Nanobody mutations at a helical surface of YutE

The site on the bacterial HEPN domain protein YutE posed a problem of mixed chemistry. Its helices and loop interspersed nonpolar side chains with amides and charges, so a binder had to bury hydrocarbon without leaving polar groups deprived of both water and partners. All structures, and all gains, losses and neutral effects described here, were computed rather than measured.

Target sequence: MIDKTLVRNKLKKLEQYVEELKNIRELSFEEFQKNIVIKRFIERNLELAIQQMIDVCKHIVSRLNLREPNSYADCFEILGEKRIVSEENLEKYKNMAKFRNLLIHIYDTVSDKIVFEIFKDNLSDFDSFIEEIKKAFNL

Starting nanobody sequence: EVQLVESGGGLVQPGGSLTLSCAASGFSISDYLMAWYRQAPGKKRELVAFIMGGSIINYMDSVKGRFTISRDNAKNSVYLQMNSLRAEDTAVYYCAAISYDTGRESWGQGTLVTVSS

Modelled complex:
């Protein structure tokens, strides 16, 4: 059985990190690149949000005694196999795990462009994850 | 063995179009960030475009709206469609694969694009 209190708390933290990002006003890529404070804030909040997703996934896989994931992205694949998350959104969640790994290894223009793209256009993927997990476990 | 082989370069008139291809072997492109870089004579290598997963795509400003990056997982290949070519696009174009897990870069040998009247 999953620990509903643990999962609920992690989803609340995830929601908080995403809301803080949504409160940032219109930002151009040039402004993002030049303002180290806002860049670090966006990077850190995205990393923390994705970490909550990963932690929730690992908890579910462990507590339901599902197959062992080969990677963070594979953890979300397992949730798709069990229909805990939708096929429509599965690739989006796997991309978040891949993005997190790139942040650890790549510190150049490529990572800046990826961070900015996710901040501008992909924050709703976090909302979808929260909703699907809450529905799957009556949270 | 990880290998990337670019093709499709050549001589083209200003305003013309060209499609570059990058065939990958020894790995699945789905596990990598795939990118196109270019290097003009006497200049530093610069990022042109990248594709991550199915939907995260980015372009340098000077090519946005003219170039399109795409991938075909079944053919394990990445493409760069270049339209409305300008003399400033003249460069050797390189395909690169960047591992999500290690950050290790793999590079092709490059394909020359010359835009000249």
């Amino acid at each position: 059985m999953i620990d509903k209190t643990l999962v609920r708390n992690k989803l609340k933290k995830l929601e908080q990190y995403v809301e803080e990002l949504k409160n940032i006003r219109e930002l151009s890529f040039e402004e993002f690149q030049k303002n180290i404070v806002i860049k670090r804030f966006i990077e850190r909040n995205l990393e923390l949000a994705i970490q909550q997703m990963i932690d929730v996934c690992k908890h579910i896989v462990s507590r339901l005694n599902l197959r062992e994931p080969n990677s963070y992205a594979d953890c979300f694949e397992i949730l798709g196999e069990k229909r805990i998350v939708s096929e429509e959104n599965l690739e989006k969640y796997k991309n978040m795990a891949k993005f997190r790994n790139l942040l650890i290894h790549i510190y150049d223009t490529v990572s800046d462009k990826i961070v900015f793209e996710i901040f501008k256009d992909n924050l709703s993927d976090f909302d979808s994850f929260i909703e699907e997990i809450k529905k799957a476990f009556n949270l | 063995e990880v290998q990337l082989v670019e093709s499709g370069g050549g001589l083209v008139q200003p305003g013309g179009s060209l499609t570059l291809s990058c065939a990958a072997s020894g790995f699945s492109i789905s596990d990598y960030l795939m990118a196109w870089y270019r290097q003009a004579p006497g200049k530093k290598r610069e990022l042109v475009a990248f594709i991550m997963g199915g939907s995260i795509i980015n372009y340098m400003d000077s090519v946005k709206g003219r170039f399109t990056i795409s991938r075909d997982n079944a053919k394990n290949s990445v493409y760069l469609q270049m339209n409305s070519l300008r003399a400033e696009d003249t460069a050797v174009y390189y395909c690169a694969a960047i591992s999500y897990d290690t950050g290790r870069e793999s590079w092709g040998q490059g394909t020359l694009v010359t835009v000249s009247s």

Residues were numbered sequentially along each chain, not by an antibody scheme. All mutations were in the binder, within its complementarity-determining regions (CDRs).

(1) S28T/Y32N/N58S was predicted to stabilize the complex relative to the starting design, which could not be placed reliably on the target. In CDR1, neither Thr28 nor Asn32 made a persistent contact, while Ser58 in CDR2 only grazed target Lys113 and Glu117. These sparse contacts did not explain the gain, and no single mutation could be credited. All three were carried forward in the best design so far.

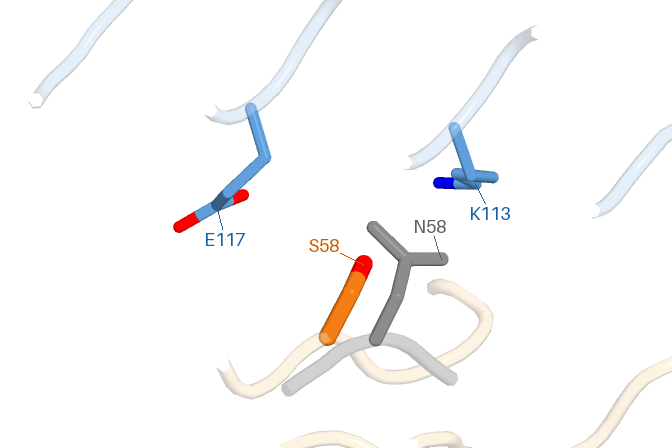
Binder mutation N58S beside target Lys113 and Glu117, with the old side chain in gray, the new one in orange and target residues in blue. The close-ups each come from a single predicted structure, whose polar contacts are dashed; only those that persist from model to model count as bonds in the text.

(2) In the G103E mutant, the modelled interaction was greatly weakened. Gly103 in CDR3 had lain in marginal contact with target His105, and with glutamate there the binder lost its defined binding mode. Glycine fits tight spaces and adopts backbone angles unfavorable to other residues, so the added bulk, charge or backbone restriction could each have been responsible. Gly103 was retained.

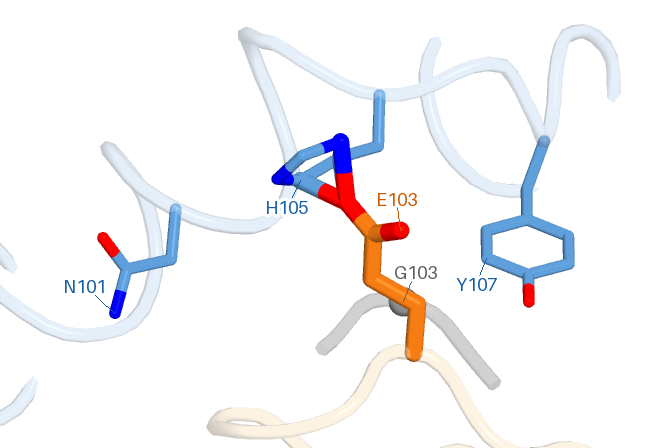
Binder mutation G103E with target Asn101, His105 and Tyr107.

(3) For F50L/G53L/G103F, predicted binding became far worse. In CDR2, Phe50 had rested against target Lys113 and Ile114 and Gly53 had brushed target Asn95, while Gly103 in CDR3 had bordered target His105. The mutant could not be positioned with confidence. Removing an aromatic surface while enlarging two glycines plausibly spoiled the fit, but the effects were inseparable, and the mutant was discarded.

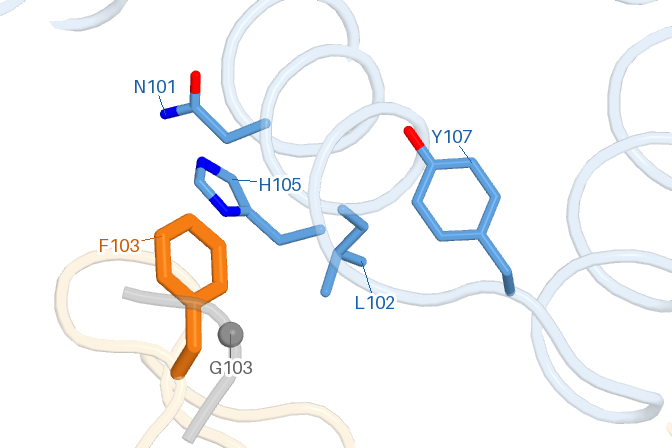
Binder mutation G103F with target Asn101, Leu102, His105 and Tyr107.

(4) L33Y/Y100R was computed to destabilize the complex severely. Leu33 in CDR1 had nestled among target Leu102, Val110 and Ile114, and Tyr100 in CDR3 had lain against target Lys98 and Leu102. No reliable arrangement remained afterward. Tyrosine may have been too large for the nonpolar patch, and arginine would have brought a positive charge near the target lysine. Neither mutation was tested alone or kept.

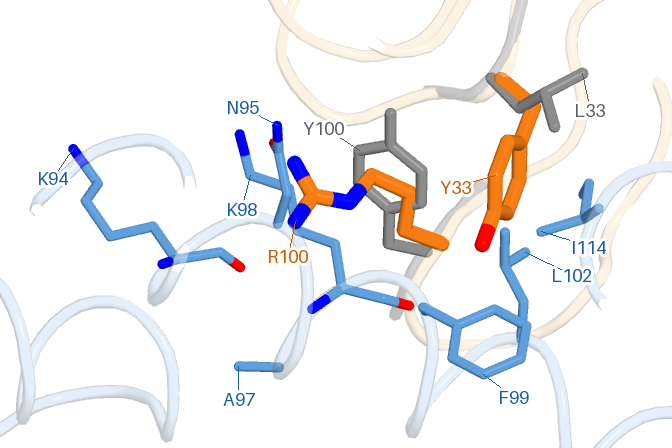
Binder mutations L33Y/Y100R, superposed on the earlier design's pose, with target Lys94, Asn95, Ala97, Lys98, Phe99, Leu102 and Ile114.

(5) In the S58L/T102N mutant, the predicted interaction was weakened. Ser58 in CDR2 had made slight contact with target Lys113 and Glu117, as had Thr102 in CDR3 with target His105. The mutant's placement was too uncertain to assign new contacts. Leucine may have suited the charged pair less well than a small hydroxyl group did, although T102N could also have contributed. Both mutations were dropped.

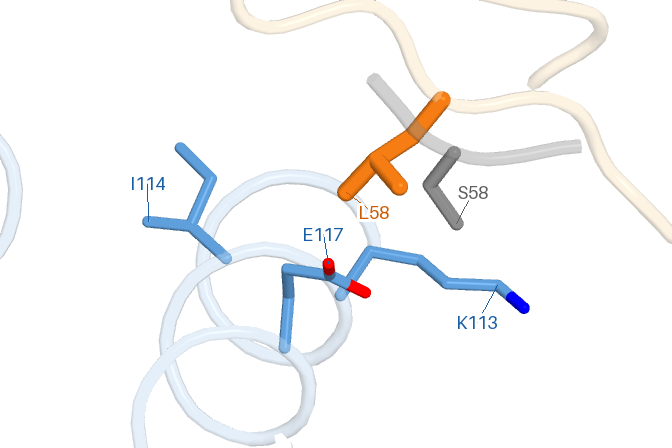
Binder mutation S58L with target Lys113, Ile114 and Glu117.

(6) With M52W/E105R, predicted binding improved. In CDR2, Met52 had contacted target Phe99, Leu102 and Ile114, whereas the broader Trp52 covered target Asn95, Phe99 and Ile114. In CDR3, Glu105 had lacked a steady partner, but Arg105 formed a salt bridge with target Asp108. Elsewhere, binder Phe50 reached target Val110, and the backbone of binder Thr102 hydrogen-bonded to target His105. In exchange, binder Leu33 left target Leu102 and Ile114, and binder Ser55 lost a hydrogen bond to target Asn95. Aromatic packing and charge complementarity were both plausible sources of the gain, and the double mutant became the best design so far.

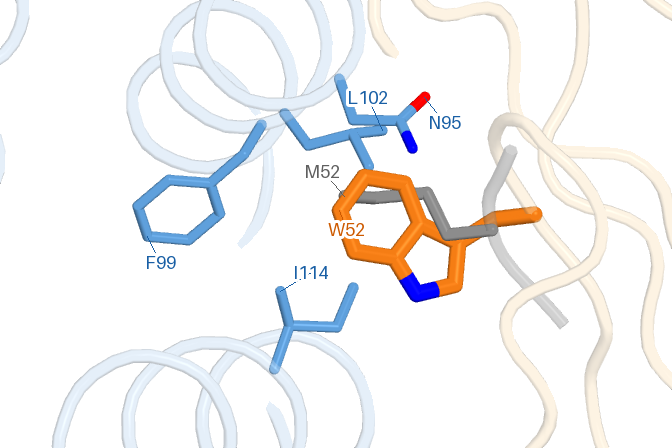
Binder mutation M52W with target Asn95, Phe99, Leu102 and Ile114.

(7) The computed outcome of F50L/G53S was a less stable complex. Leu50 kept the contacts of Phe50 with target Val110 and Lys113 but no longer reached Ile114. Ser53 hydrogen-bonded to target Asn95, where glycine had only skirted Asn95 and Lys98. Binder Ser58 and Ile98 gained packing against target Lys113 and Val110, respectively, while the bond from binder Thr102 to target His105 disappeared. The new contacts apparently did not repay the losses, and the mutant was set aside.

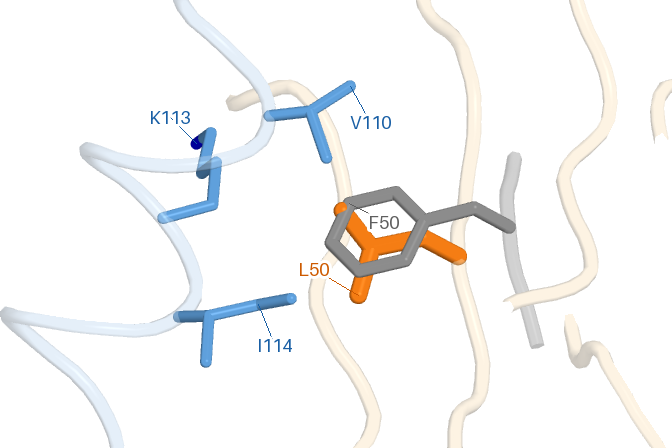
Binder mutation F50L with target Val110, Lys113 and Ile114.

(8) In the W52Q mutant, the modelled interaction was sharply weakened. Gln52 exchanged the indole's packing against target Asn95, Phe99 and Ile114 for a hydrogen bond to the Asn95 backbone. The backbone of binder Tyr59 gained a hydrogen bond to target Lys113, and that of binder Thr102 lost its bond to target His105. This single mutation suggested that polar contacts could not replace a large ring over this largely nonpolar patch. Trp52 was retained.

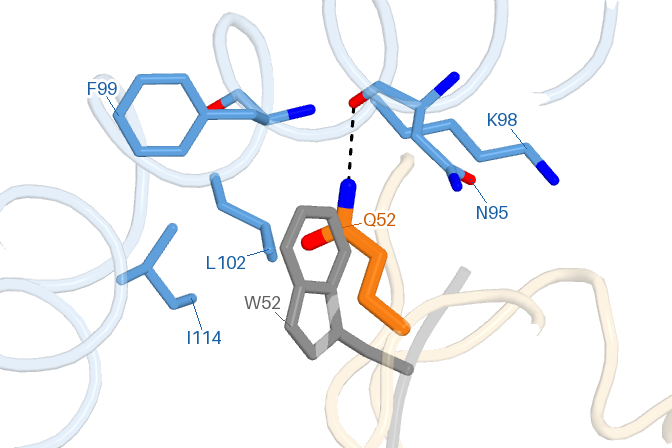
Binder mutation W52Q with target Asn95, Lys98, Phe99, Leu102 and Ile114.

(9) As for S99L, predicted binding became much worse. Ser99 in CDR3 had lightly touched target Leu102, whereas leucine found no lasting contact. Binder Asp31 nevertheless gained a salt bridge with target Lys98, and binder Trp52 gained packing against target Lys98 and Leu102. The contacts did not account for so large a loss, although leucine may have disturbed the loop's conformation. Ser99 was kept.

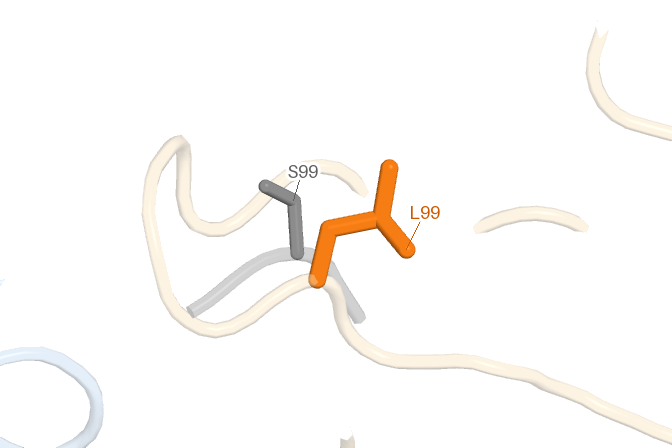
Binder mutation S99L, with no target residue near enough to be drawn.

(10) D101N was predicted to leave the complex essentially unchanged. Binder Asp101 in CDR3 had been at the fringe of target Asn101 and His105, and its replacement kept only a slight contact with His105. The two side chains are similar in shape, and the negative charge seemed to contribute little. The mutation was not carried forward.

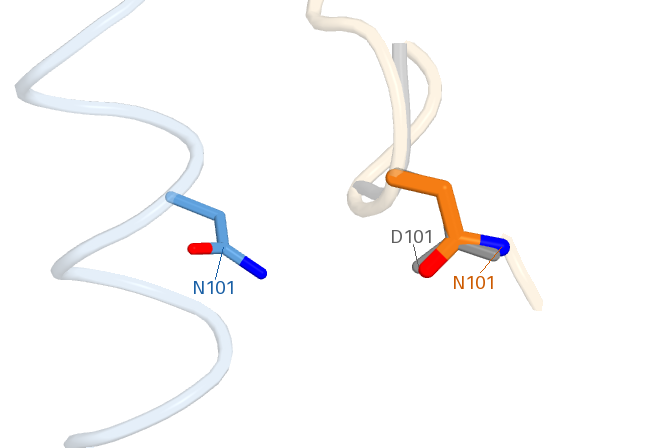
Binder mutation D101N beside the target's own Asn101.

(11) In the L33V/S58K/Y59H mutant, the computed interaction was weakened. Val33 contacted target Leu102 in place of Val110. Lys58 formed a salt bridge with target Glu117, which serine had only grazed, and His59 in CDR2 lost the tyrosine's faint contact with target Lys113. Binder Trp52, Met60 and Ile98 gained packing against target Ile118, Lys113 and Val110, respectively, but binder Thr102 again lost its bond to target His105. An added salt bridge thus did not ensure a net gain. No one mutation could be blamed, and none was kept.

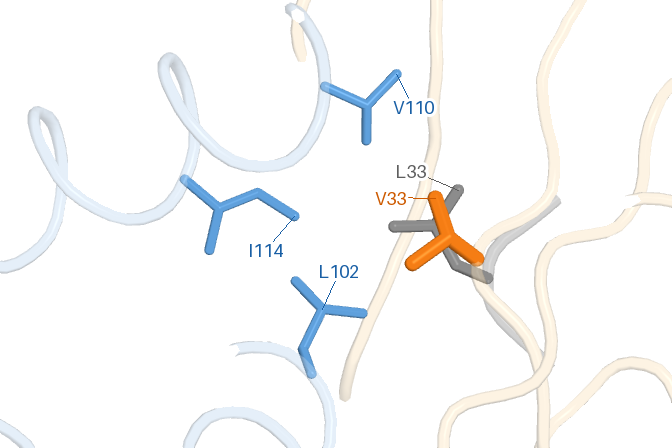
Binder mutation L33V with target Leu102, Val110 and Ile114.

(12) In the case of I56M, predicted binding improved. Ile56 in CDR2 had pressed against target Asn95, whereas Met56 only brushed target Asn95 and Asn122. These lighter contacts did not explain the gain, though a flexible, unbranched side chain may have let neighboring residues settle more favorably. This mutant became the best design so far.

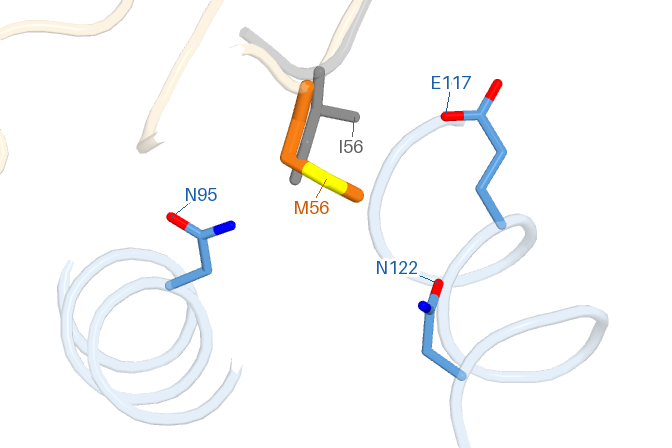
Binder mutation I56M with target Asn95, Glu117 and Asn122.

(13) W52F/S58H/R105E was computed to destabilize the complex greatly. In the best design so far, Trp52 had covered target Asn95, Phe99, Ile114 and Ile118; Phe52 lost Ile118 but added Lys98 and Leu102. His58 leaned against target Lys113, giving up the serine's hydrogen bond to target Glu117, and Glu105 forfeited the salt bridge with target Asp108. Binder Met56 gained packing against target Ile114 and Glu117, while binder Gly54 lost its backbone hydrogen bond to target Asn95 and binder Met60 left target Thr109. Since much packing survived, the lost polar pairings were a plausible cause, though none was isolated. The mutant was discarded.

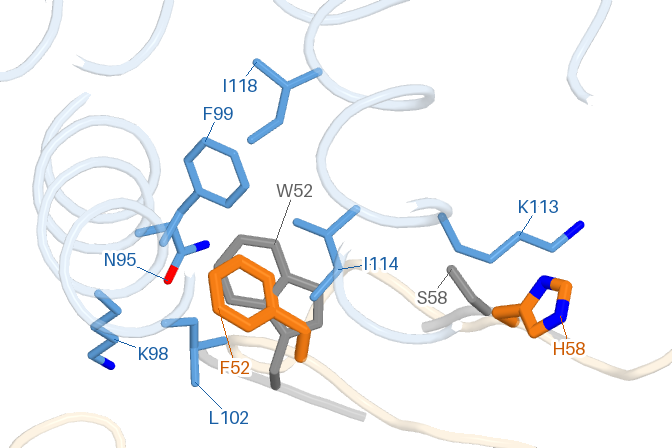
Binder mutations W52F/S58H with target Asn95, Lys98, Phe99, Leu102, Lys113, Ile114 and Ile118.

(14) In the G53I/D101N mutant, the predicted interaction was greatly weakened. Gly53 had just reached target Glu91, Asn95 and Lys98, whereas Ile53 lay firmly against the latter two. Binder Met56 gained contact with target Glu117, but binder Ser58 lost its bond to that residue, and binder Trp52 and Gly54 lost their hold on target Asn95. At binder position 101, a backbone hydrogen bond to target His105 faded to slight contact. Because D101N alone had been neutral in an earlier background, G53I was the likelier cause, perhaps by displacing CDR2. Neither was kept.

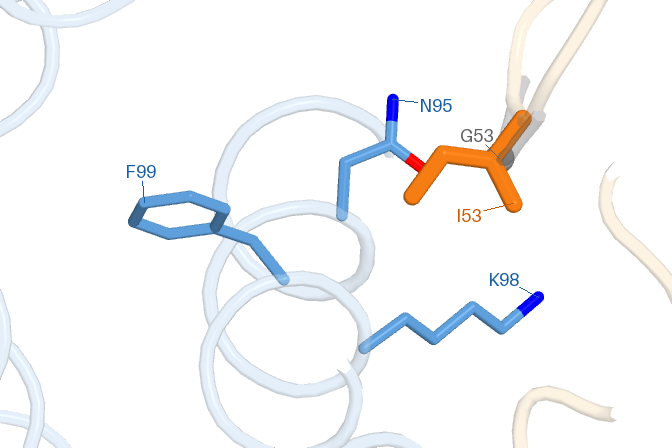
Binder mutation G53I with target Asn95, Lys98 and Phe99.

(15) For W52M/G53Y/T102N, modelled binding became worse. Of the tryptophan's partners, Met52 retained only target Ile114. Tyr53 lay against target Asn95 and Lys98 and hydrogen-bonded to the Asn95 backbone, while Asn102 preserved the threonine's backbone bond to target His105. Binder Gly54, Ser58 and Met60 lost their respective interactions with target Asn95, Glu117 and Thr109. The tyrosine's contacts apparently failed to offset these losses, and the mutant was not retained.

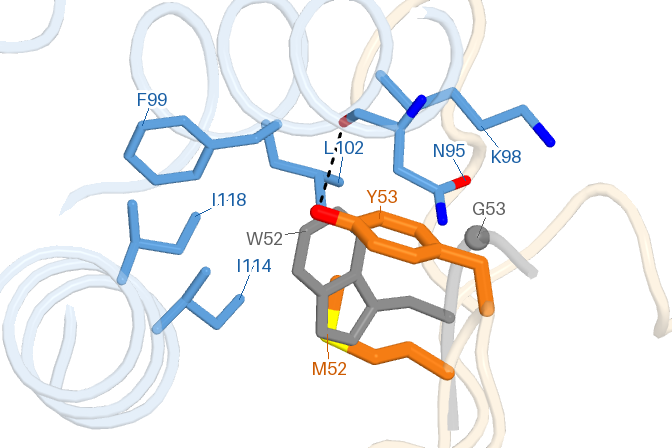
Binder mutations W52M/G53Y with target Asn95, Lys98, Phe99, Leu102, Ile114 and Ile118.

The best design overall was mutant 12, carrying S28T/Y32N/M52W/I56M/N58S/E105R. It was predicted to bind far better than the starting nanobody, with moderate confidence in the modelled interface.

Final sequence: EVQLVESGGGLVQPGGSLTLSCAASGFTISDNLMAWYRQAPGKKRELVAFIWGGSMISYMDSVKGRFTISRDNAKNSVYLQMNSLRAEDTAVYYCAAISYDTGRRSWGQGTLVTVSS

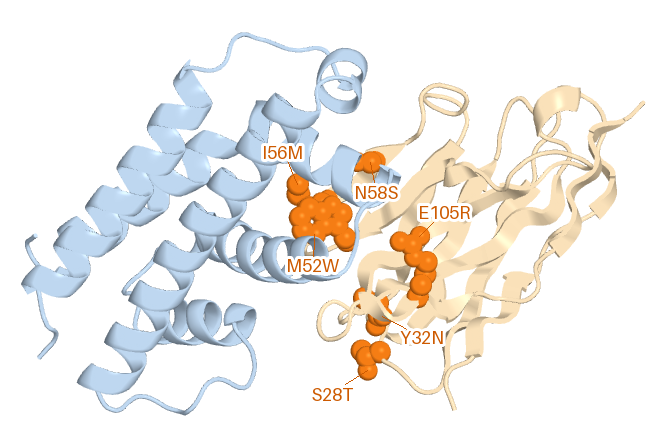
The final complex, with the target in pale blue, the binder in pale orange and side chains that differ from the start as orange spheres.

Overall, the predictions favored an aromatic and aliphatic center on the binder. Trp52 covered target Asn95, Phe99, Ile114 and Ile118, Phe50 met target Val110, Lys113 and Ile114, and Tyr100 met target Lys98 and Leu102. Binder Leu33 and framework Leu47 also contacted target Val110, while framework Met60 and CDR3 Ile98 lay against target Thr109 and Ile106, respectively. Methionine was preferred to isoleucine at binder position 56.

Around this center, the favored design paired binder Arg105 with target Asp108 and binder Ser58 with target Glu117. Its backbone hydrogen-bonded to target Asn95 through Gly54 and to target His105 through Asp101 and Thr102. Framework Lys64 remained near target Lys113, a possible repulsion that went untested. The predictions disfavored replacing the central aromatics or enlarging binder Gly53, Ser58, Ser99 or Gly103, even when new contacts resulted, although among these only positions 52, 99 and 103 were tested by single mutations.